# Side-chain changes in a minibinder against Bacillales guanylate kinase

Target, guanylate kinase from Bacillales (possibly a single domain): MYSLKEKEIIFVFTGPDGSGRKTVSKLVGESTLHMKGVISYTTRERRHYETEGEDYHYISKDEFESARNNGEFLESVEVDGNLYGIKEQDIKNTFEEKGCIYLVLNTEGAEILKKLYGDKVIRFFVYADRNTVMERQKERGDTPEIIERHLAHYDQDMAYKEECEHIFENYKLDHIAFEVTNTIEHYFKLKLEEKAAKKELL

Starting minibinder, 85 residues: MTKKEIKKEVRDYKKLFFKILAFYKEKGIKYSEDFKKTLKKSTELFHELGVMYANNAPVEDIEKVYEELRKAMKKLEEFYEKEKQ

Modelled complex:
Amino acid sequence: MYSLKEKEIIFVFTGPDGSGRKTVSKLVGESTLHMKGVISYTTRERRHYETEGEDYHYISKDEFESARNNGEFLESVEVDGNLYGIKEQDIKNTFEEKGCIYLVLNTEGAEILKKLYGDKVIRFFVYADRNTVMERQKERGDTPEIIERHLAHYDQDMAYKEECEHIFENYKLDHIAFEVTNTIEHYFKLKLEEKAAKKELL
Amino acid sequence: MTKKEIKKEVRDYKKLFFKILAFYKEKGIKYSEDFKKTLKKSTELFHELGVMYANNAPVEDIEKVYEELRKAMKKLEEFYEKEKQ
Repeated sequence: MYSLKEKEIIFVFTGPDGSGRKTVSKLVGESTLHMKGVISYTTRERRHYETEGEDYHYISKDEFESARNNGEFLESVEVDGNLYGIKEQDIKNTFEEKGCIYLVLNTEGAEILKKLYGDKVIRFFVYADRNTVMERQKERGDTPEIIERHLAHYDQDMAYKEECEHIFENYKLDHIAFEVTNTIEHYFKLKLEEKAAKKELL
Repeated sequence: MTKKEIKKEVRDYKKLFFKILAFYKEKGIKYSEDFKKTLKKSTELFHELGVMYANNAPVEDIEKVYEELRKAMKKLEEFYEKEKQ
């Protein structure tokens, strides 16, 4: 398992599907020097609004299981018969390029990461109310069957809110991206202040 | 300008920055190479200013970087106004 260096932080965007957590993470990633997103692998079929290498790496179940049997996934989950995972080597490579990474994970995946790395994982819970989530799923073209499955997880996902370090309601994209970025900058500022305090003790 | 006045201006520019990015995302607008360069420059300047404030840098040094931010943000705003047409 990749061992995080002292300065390395993982920001995890989680929350109910349809909350906009992926879109918020992309805007924040574009605004944040030294931070880059790591793309998950999935066995789920690509949806018409999704892009290979931006939303997911789309692979077969056989490819996923082979990678899992070879120990390539740091985190993997199953949701509604589909597999999702983050590769350890991609995390290592992205940290070598940047000092911080972000991940977009469901609540189970977020908990796995928190257990693995403790205080180096900062969870951002991005939510909207149930009706807003439903309307956003309809607008992006999800079928009624997909919407029903995602909404069945909503209450369980919302229960994870209180486990997260930061909670954001996604009512307007530019506002939440600004708020999230300010929160991330707070963590960078704390790292700078720790360095100054350490120098003072020496 | 005072450090406090510059800090308010930088915060306002960051709000504008996200307004522009959200607009591009919501409209599905592709980034030109000049837009990408200006975006990267703005991000670097926001970061540099953040570090300078955390280290209590002199206002004279902050002013120099702030003027570079102003120029970069005016360029981003020009791209934005063209795309709104």

Every structure and effect reported here rests on computed prediction, not on measurement.

The site was a mostly helical surface of the target. Binder helix 1 lay across target T23, L27 and S31 and the stretch from L173 to E185, with binder R11, K14, K15 and F18 gathered around target F178. Binder Y31, in a loop, hydrogen-bonded to target E30, and binder helix 2 met the target loop at L33.

Each mutant was made from, and compared with, the best design so far, called the template.

## E44D

In the E44D mutant, predicted recognition of the target was poorer than in the template. Binder E44, on helix 2, had rested against target L33, which the shorter aspartate hardly reached. The charge was unchanged, so the lost reach probably mattered. New hydrogen bonds from binder T43 to the target E30 backbone and from binder H47 to target H34 did not compensate, and E44 stayed.

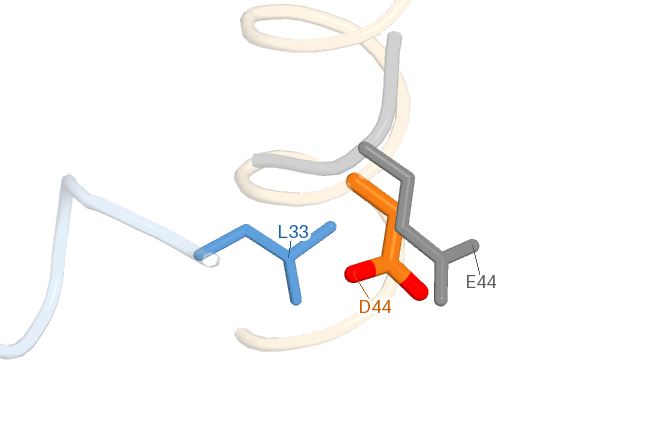
E44D beside target L33, with the old side chain in gray, the new one in orange and target residues in blue. In every panel, a dashed line is a polar contact in that particular model; the description keeps to bonds found in a majority of the models.

## K19N and K25Y

Relative to the template, K19N with K25Y was predicted to disfavor complex formation. On binder helix 1, N19 gained a hydrogen bond to target D174, which K19 had only grazed. Binder Y25 hydrogen-bonded to target T23 but lost the lysine's contact with target L27, and binder E26 left target L173. The lost packing may have outweighed the new polar contacts, though neither change was isolated. Both were dropped.

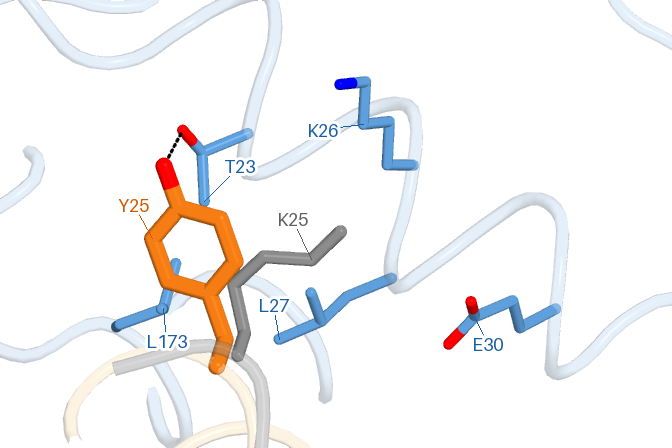
K25Y with target T23, K26, L27, E30 and L173.

## F18D and K19G

With F18D and K19G, the modelled complex seemed far more loosely bound, and the binder could not be placed reliably. Binder F18, on helix 1, had nestled among target S31, D174, A177, F178 and T181. Aspartate would remove that broad contact and bring a negative charge near target D174, while glycine could weaken the helix. Either might have contributed, and neither was kept.

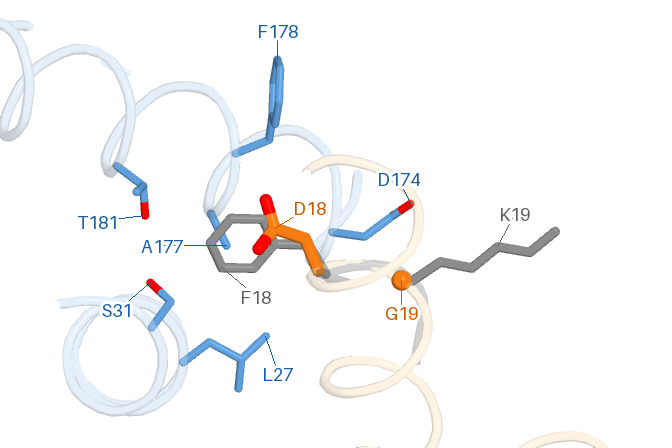
F18D and K19G laid onto the earlier design's pose, with target L27, S31, D174, A177, F178 and T181.

## K14V and A54Q

In the K14V and A54Q mutant, predicted recognition was far poorer than in the template, with no dependable binding arrangement. Binder K14, on helix 1, had lain against target F178 and formed a salt bridge with target E185. Binder A54, on helix 2, had only brushed target K189 and L192. Valine cannot form that bridge, a plausible cause, but the glutamine may also have hurt. The template stood.

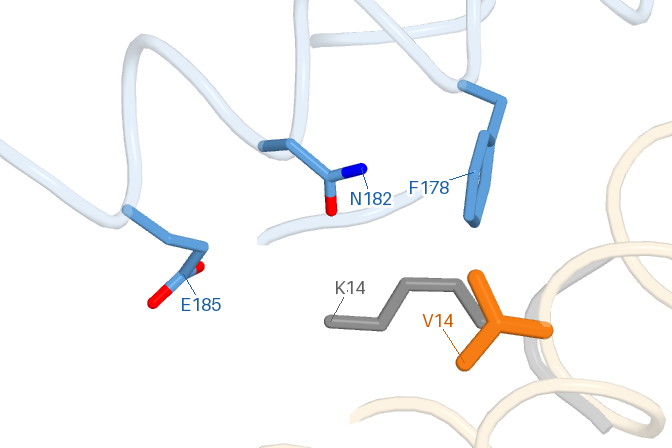
K14V with target F178, N182 and E185.

## F17S

Relative to the template, F17S was predicted to leave complex formation about unaffected. Binder F17, on helix 1, had touched target S31, whereas serine made no lasting contact with the target. A ring against a small polar side chain apparently added little. The template retained F17.

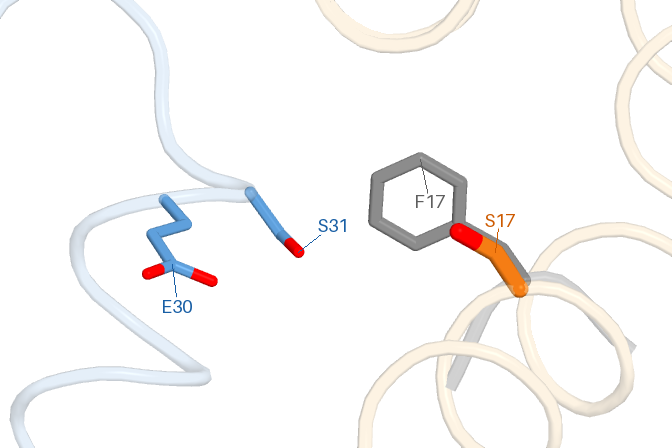
F17S with target E30 and S31.

## K14H and K15R

With K14H and K15R, the computed complex seemed more loosely bound. Both new helix 1 side chains still met target F178, but the salt bridge from binder position 14 to target E185 was gone. Histidine is shorter than lysine and mostly neutral, which could explain the decline, although the arginine's share was unknown. Both lysines stayed.

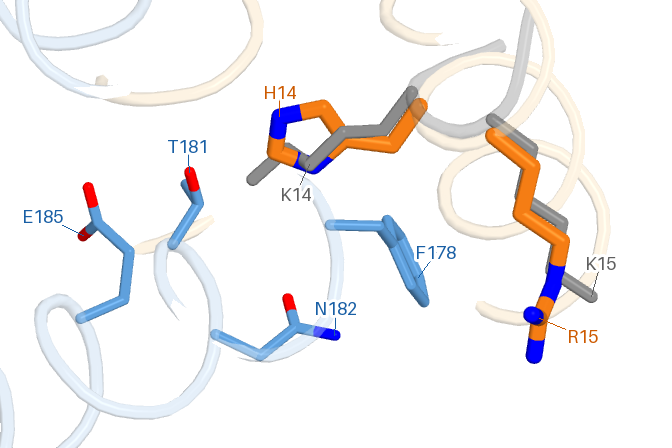
K14H and K15R with target F178, T181, N182 and E185.

## L21E

In the L21E mutant, recognition was predicted to be far poorer than in the template. Binder L21, on helix 1, had made a nonpolar contact with target L27. Glutamate still reached that leucine but sat near the like charge of target E30, which lost its hydrogen bond from binder Y31. Repulsion and the cost of a charge against a nonpolar surface were likely causes. The change was discarded.

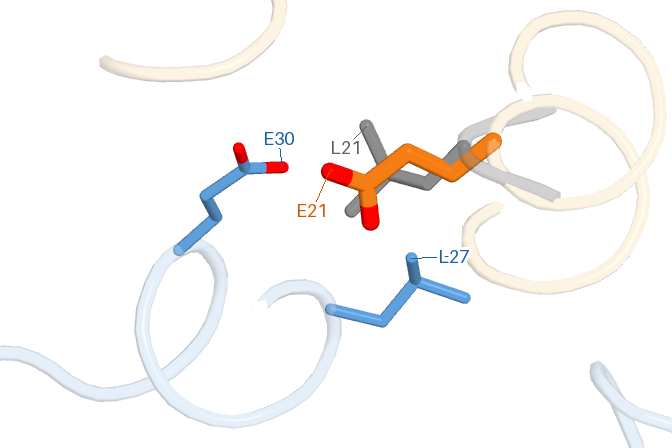
L21E with target L27 and E30.

## T43F

Relative to the template, T43F was predicted to disfavor complex formation strongly, and no trustworthy pose emerged. Binder T43, on helix 2, had fitted against target S31, T32 and L33. A large, rigid ring probably had too little room there, so it was not adopted.

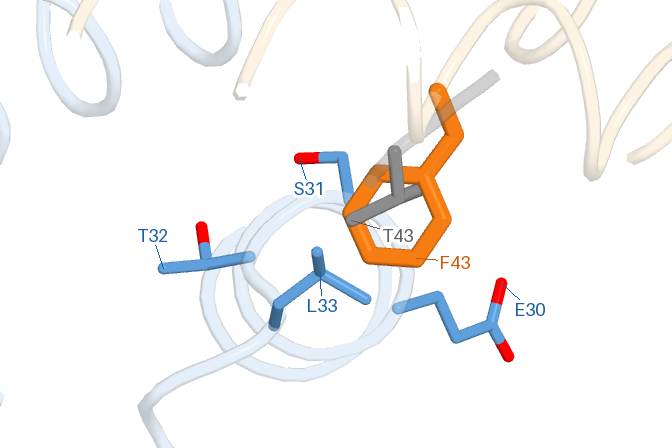
T43F with target E30, S31, T32 and L33.

## A54V

With A54V, the modelled complex seemed more tightly bound. Where alanine had scarcely reached target K189 and L192, binder V54 packed against both, presumably filling a gap beside helix 2 with nonpolar surface. Binder H47 also gained a hydrogen bond to target H34, but that bond had appeared in poorer mutants too. A54V entered the template.

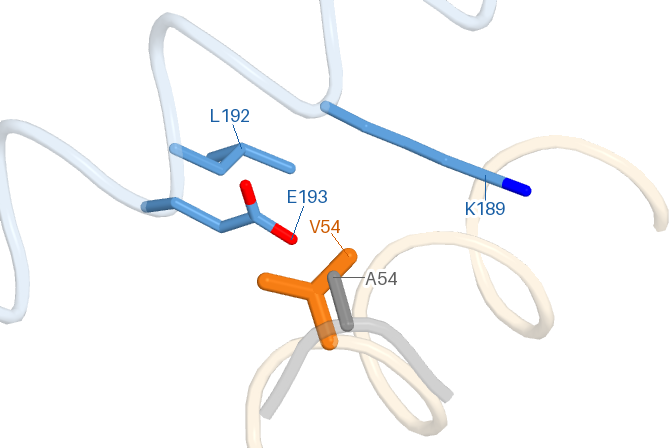
A54V with target K189, L192 and E193.

## T43I

In the T43I mutant, predicted recognition was improved over the template. Binder I43 met target S31 and L33 just as threonine had, while binder K25 lost its contact with target L27, so the contacts alone did not explain the gain. Isoleucine keeps threonine's branched shape and may offer target L33 more nonpolar surface without the bulk of phenylalanine. T43I was carried forward with A54V.

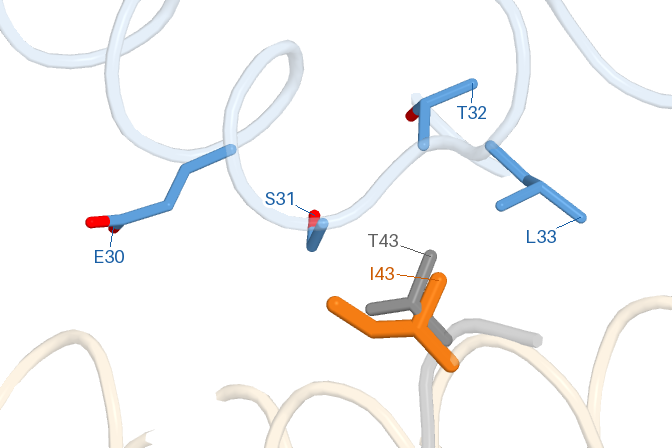
T43I with target E30, S31, T32 and L33.

## K15V and K19N

Relative to the template, K15V with K19N was predicted to disfavor complex formation greatly. The contacts gave no clear reason: binder V15 still lay on target F178, and binder N19, like the lysine, only skimmed target D174. Losing positive charge near that aspartate, or placing two poor helix formers in helix 1, might have been responsible. Neither change was kept.

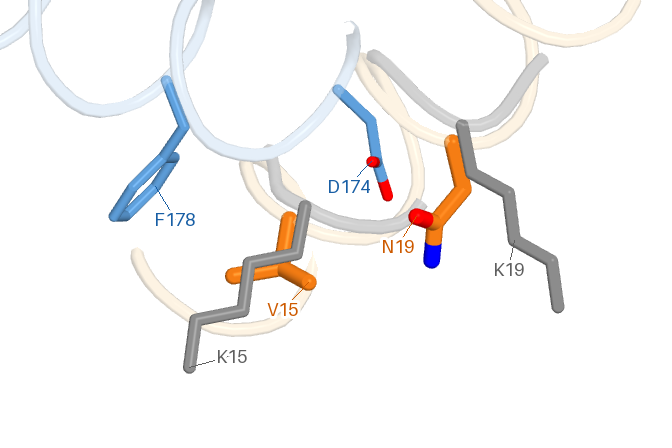
K15V and K19N with target D174 and F178.

## R11L

With R11L, the computed complex seemed about as tightly bound as before. Arginine and leucine at this position on binder helix 1 both leaned on target F178, suggesting that the contact did not depend on charge. R11 remained in the template.

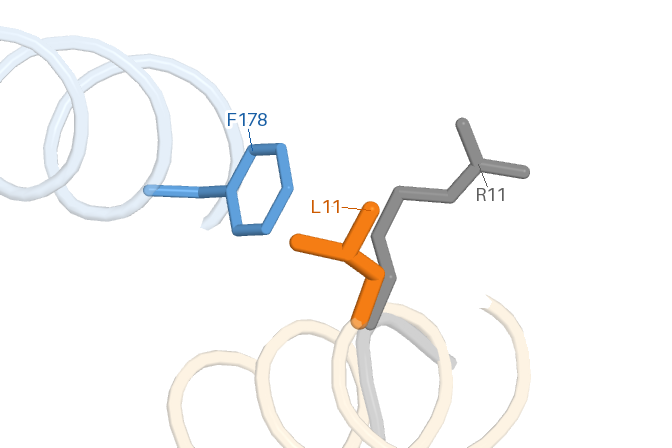
R11L with target F178.

## K14E

In the K14E mutant, predicted recognition was far poorer than in the template. There, binder K14 had made a hydrogen bond to target N182 as well as the salt bridge to target E185. Glutamate kept the contact with target F178, lost both polar links and faced E185 with a like charge. This single change supported a need for positive charge, consistent with the earlier valine and histidine mutants. K14 stayed.

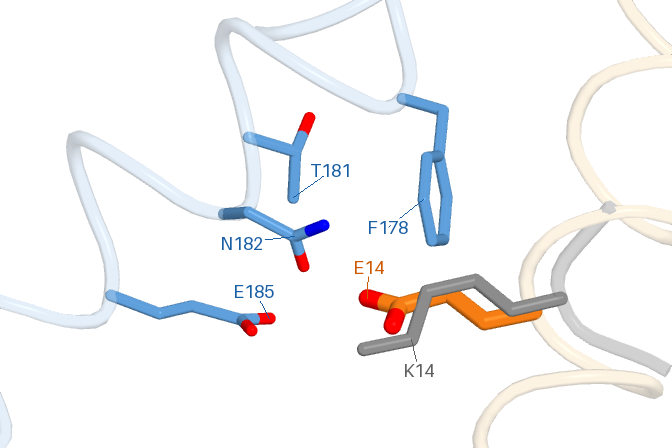
K14E with target F178, T181, N182 and E185.

## F46R and N55F

Relative to the template, F46R with N55F was predicted to favor complex formation. Neither position on binder helix 2 had held a steady target contact before. Binder R46 now hydrogen-bonded to the backbone of target S31 and formed a salt bridge with target E185, while binder F55 packed against target A196.

Binder V54 also traded target K189 for E193, and binder K7 came near the like charge of target K189. The gain could have come from the polar links, the nonpolar contact or both. Both changes joined the template.

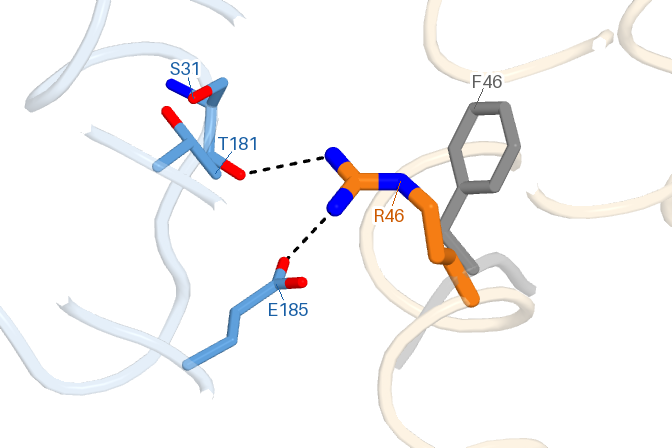
F46R with target S31, T181 and E185.

## K25T and Y80R

With K25T and Y80R, the modelled complex seemed about as tightly bound as with the template. Binder K25, on helix 1, had touched target T23 and L27 while lying near the positive target K26. Threonine met target L173 instead, and binder K19 settled against target D174, so gains and losses may have cancelled. Binder position 80, on helix 3, made no steady target contact in either form. Neither change was retained.

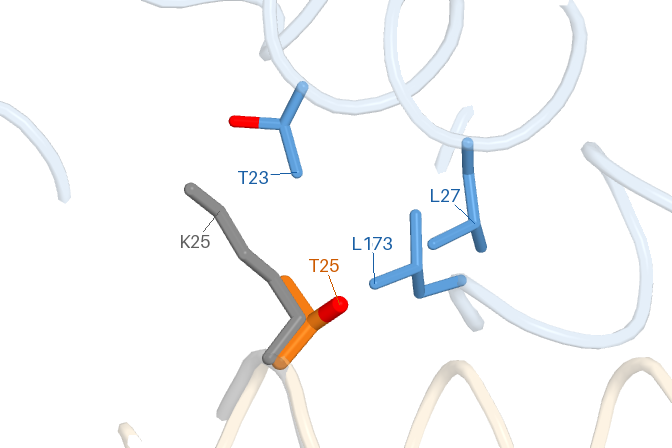
K25T with target T23, L27 and L173.

## The final design

The best design carried T43I, F46R, A54V and N55F, all on helix 2. It was predicted to bind far better than the starting design, and its interface was modelled with confidence.

Final sequence: MTKKEIKKEVRDYKKLFFKILAFYKEKGIKYSEDFKKTLKKSIELRHELGVMYVFNAPVEDIEKVYEELRKAMKKLEEFYEKEKQ

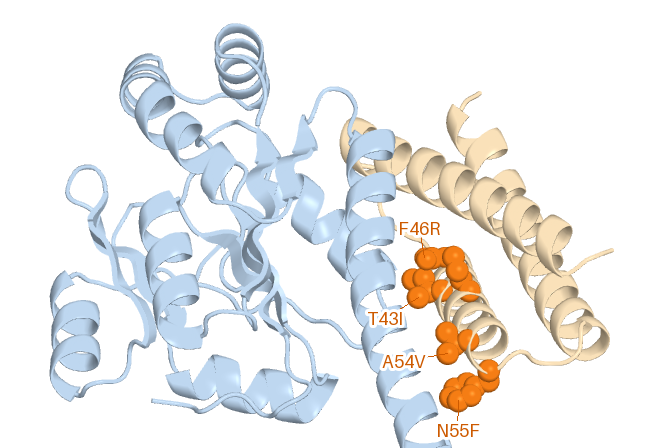
The whole final complex, with the target in pale blue, the binder in pale orange and the side chains that differ from the start as orange spheres.

## What this target wants from a binder

On binder helix 1, the predictions favored keeping a long, positive side chain at 14 for target E185 and N182, and a nonpolar one at 21 for target L27. The aromatic F18 appeared central, although it was never changed alone. Binder positions 11 and 17 tolerated the replacements tried.

On binder helix 2, they favored medium-sized, branched nonpolar residues: isoleucine at 43 against target L33 and valine at 54 against target L192. They also favored, as a pair, arginine at 46 reaching target E185 and S31 and phenylalanine at 55 on target A196.

The predictions argued against acidic residues at binder 14 or 21, a bulky ring at 43 and shortening E44 to aspartate. Every mutant that replaced binder K15 or K19 also fared worse, though always with a second change present. Extra hydrogen bonds did not ensure better predicted binding when packing was lost along the way.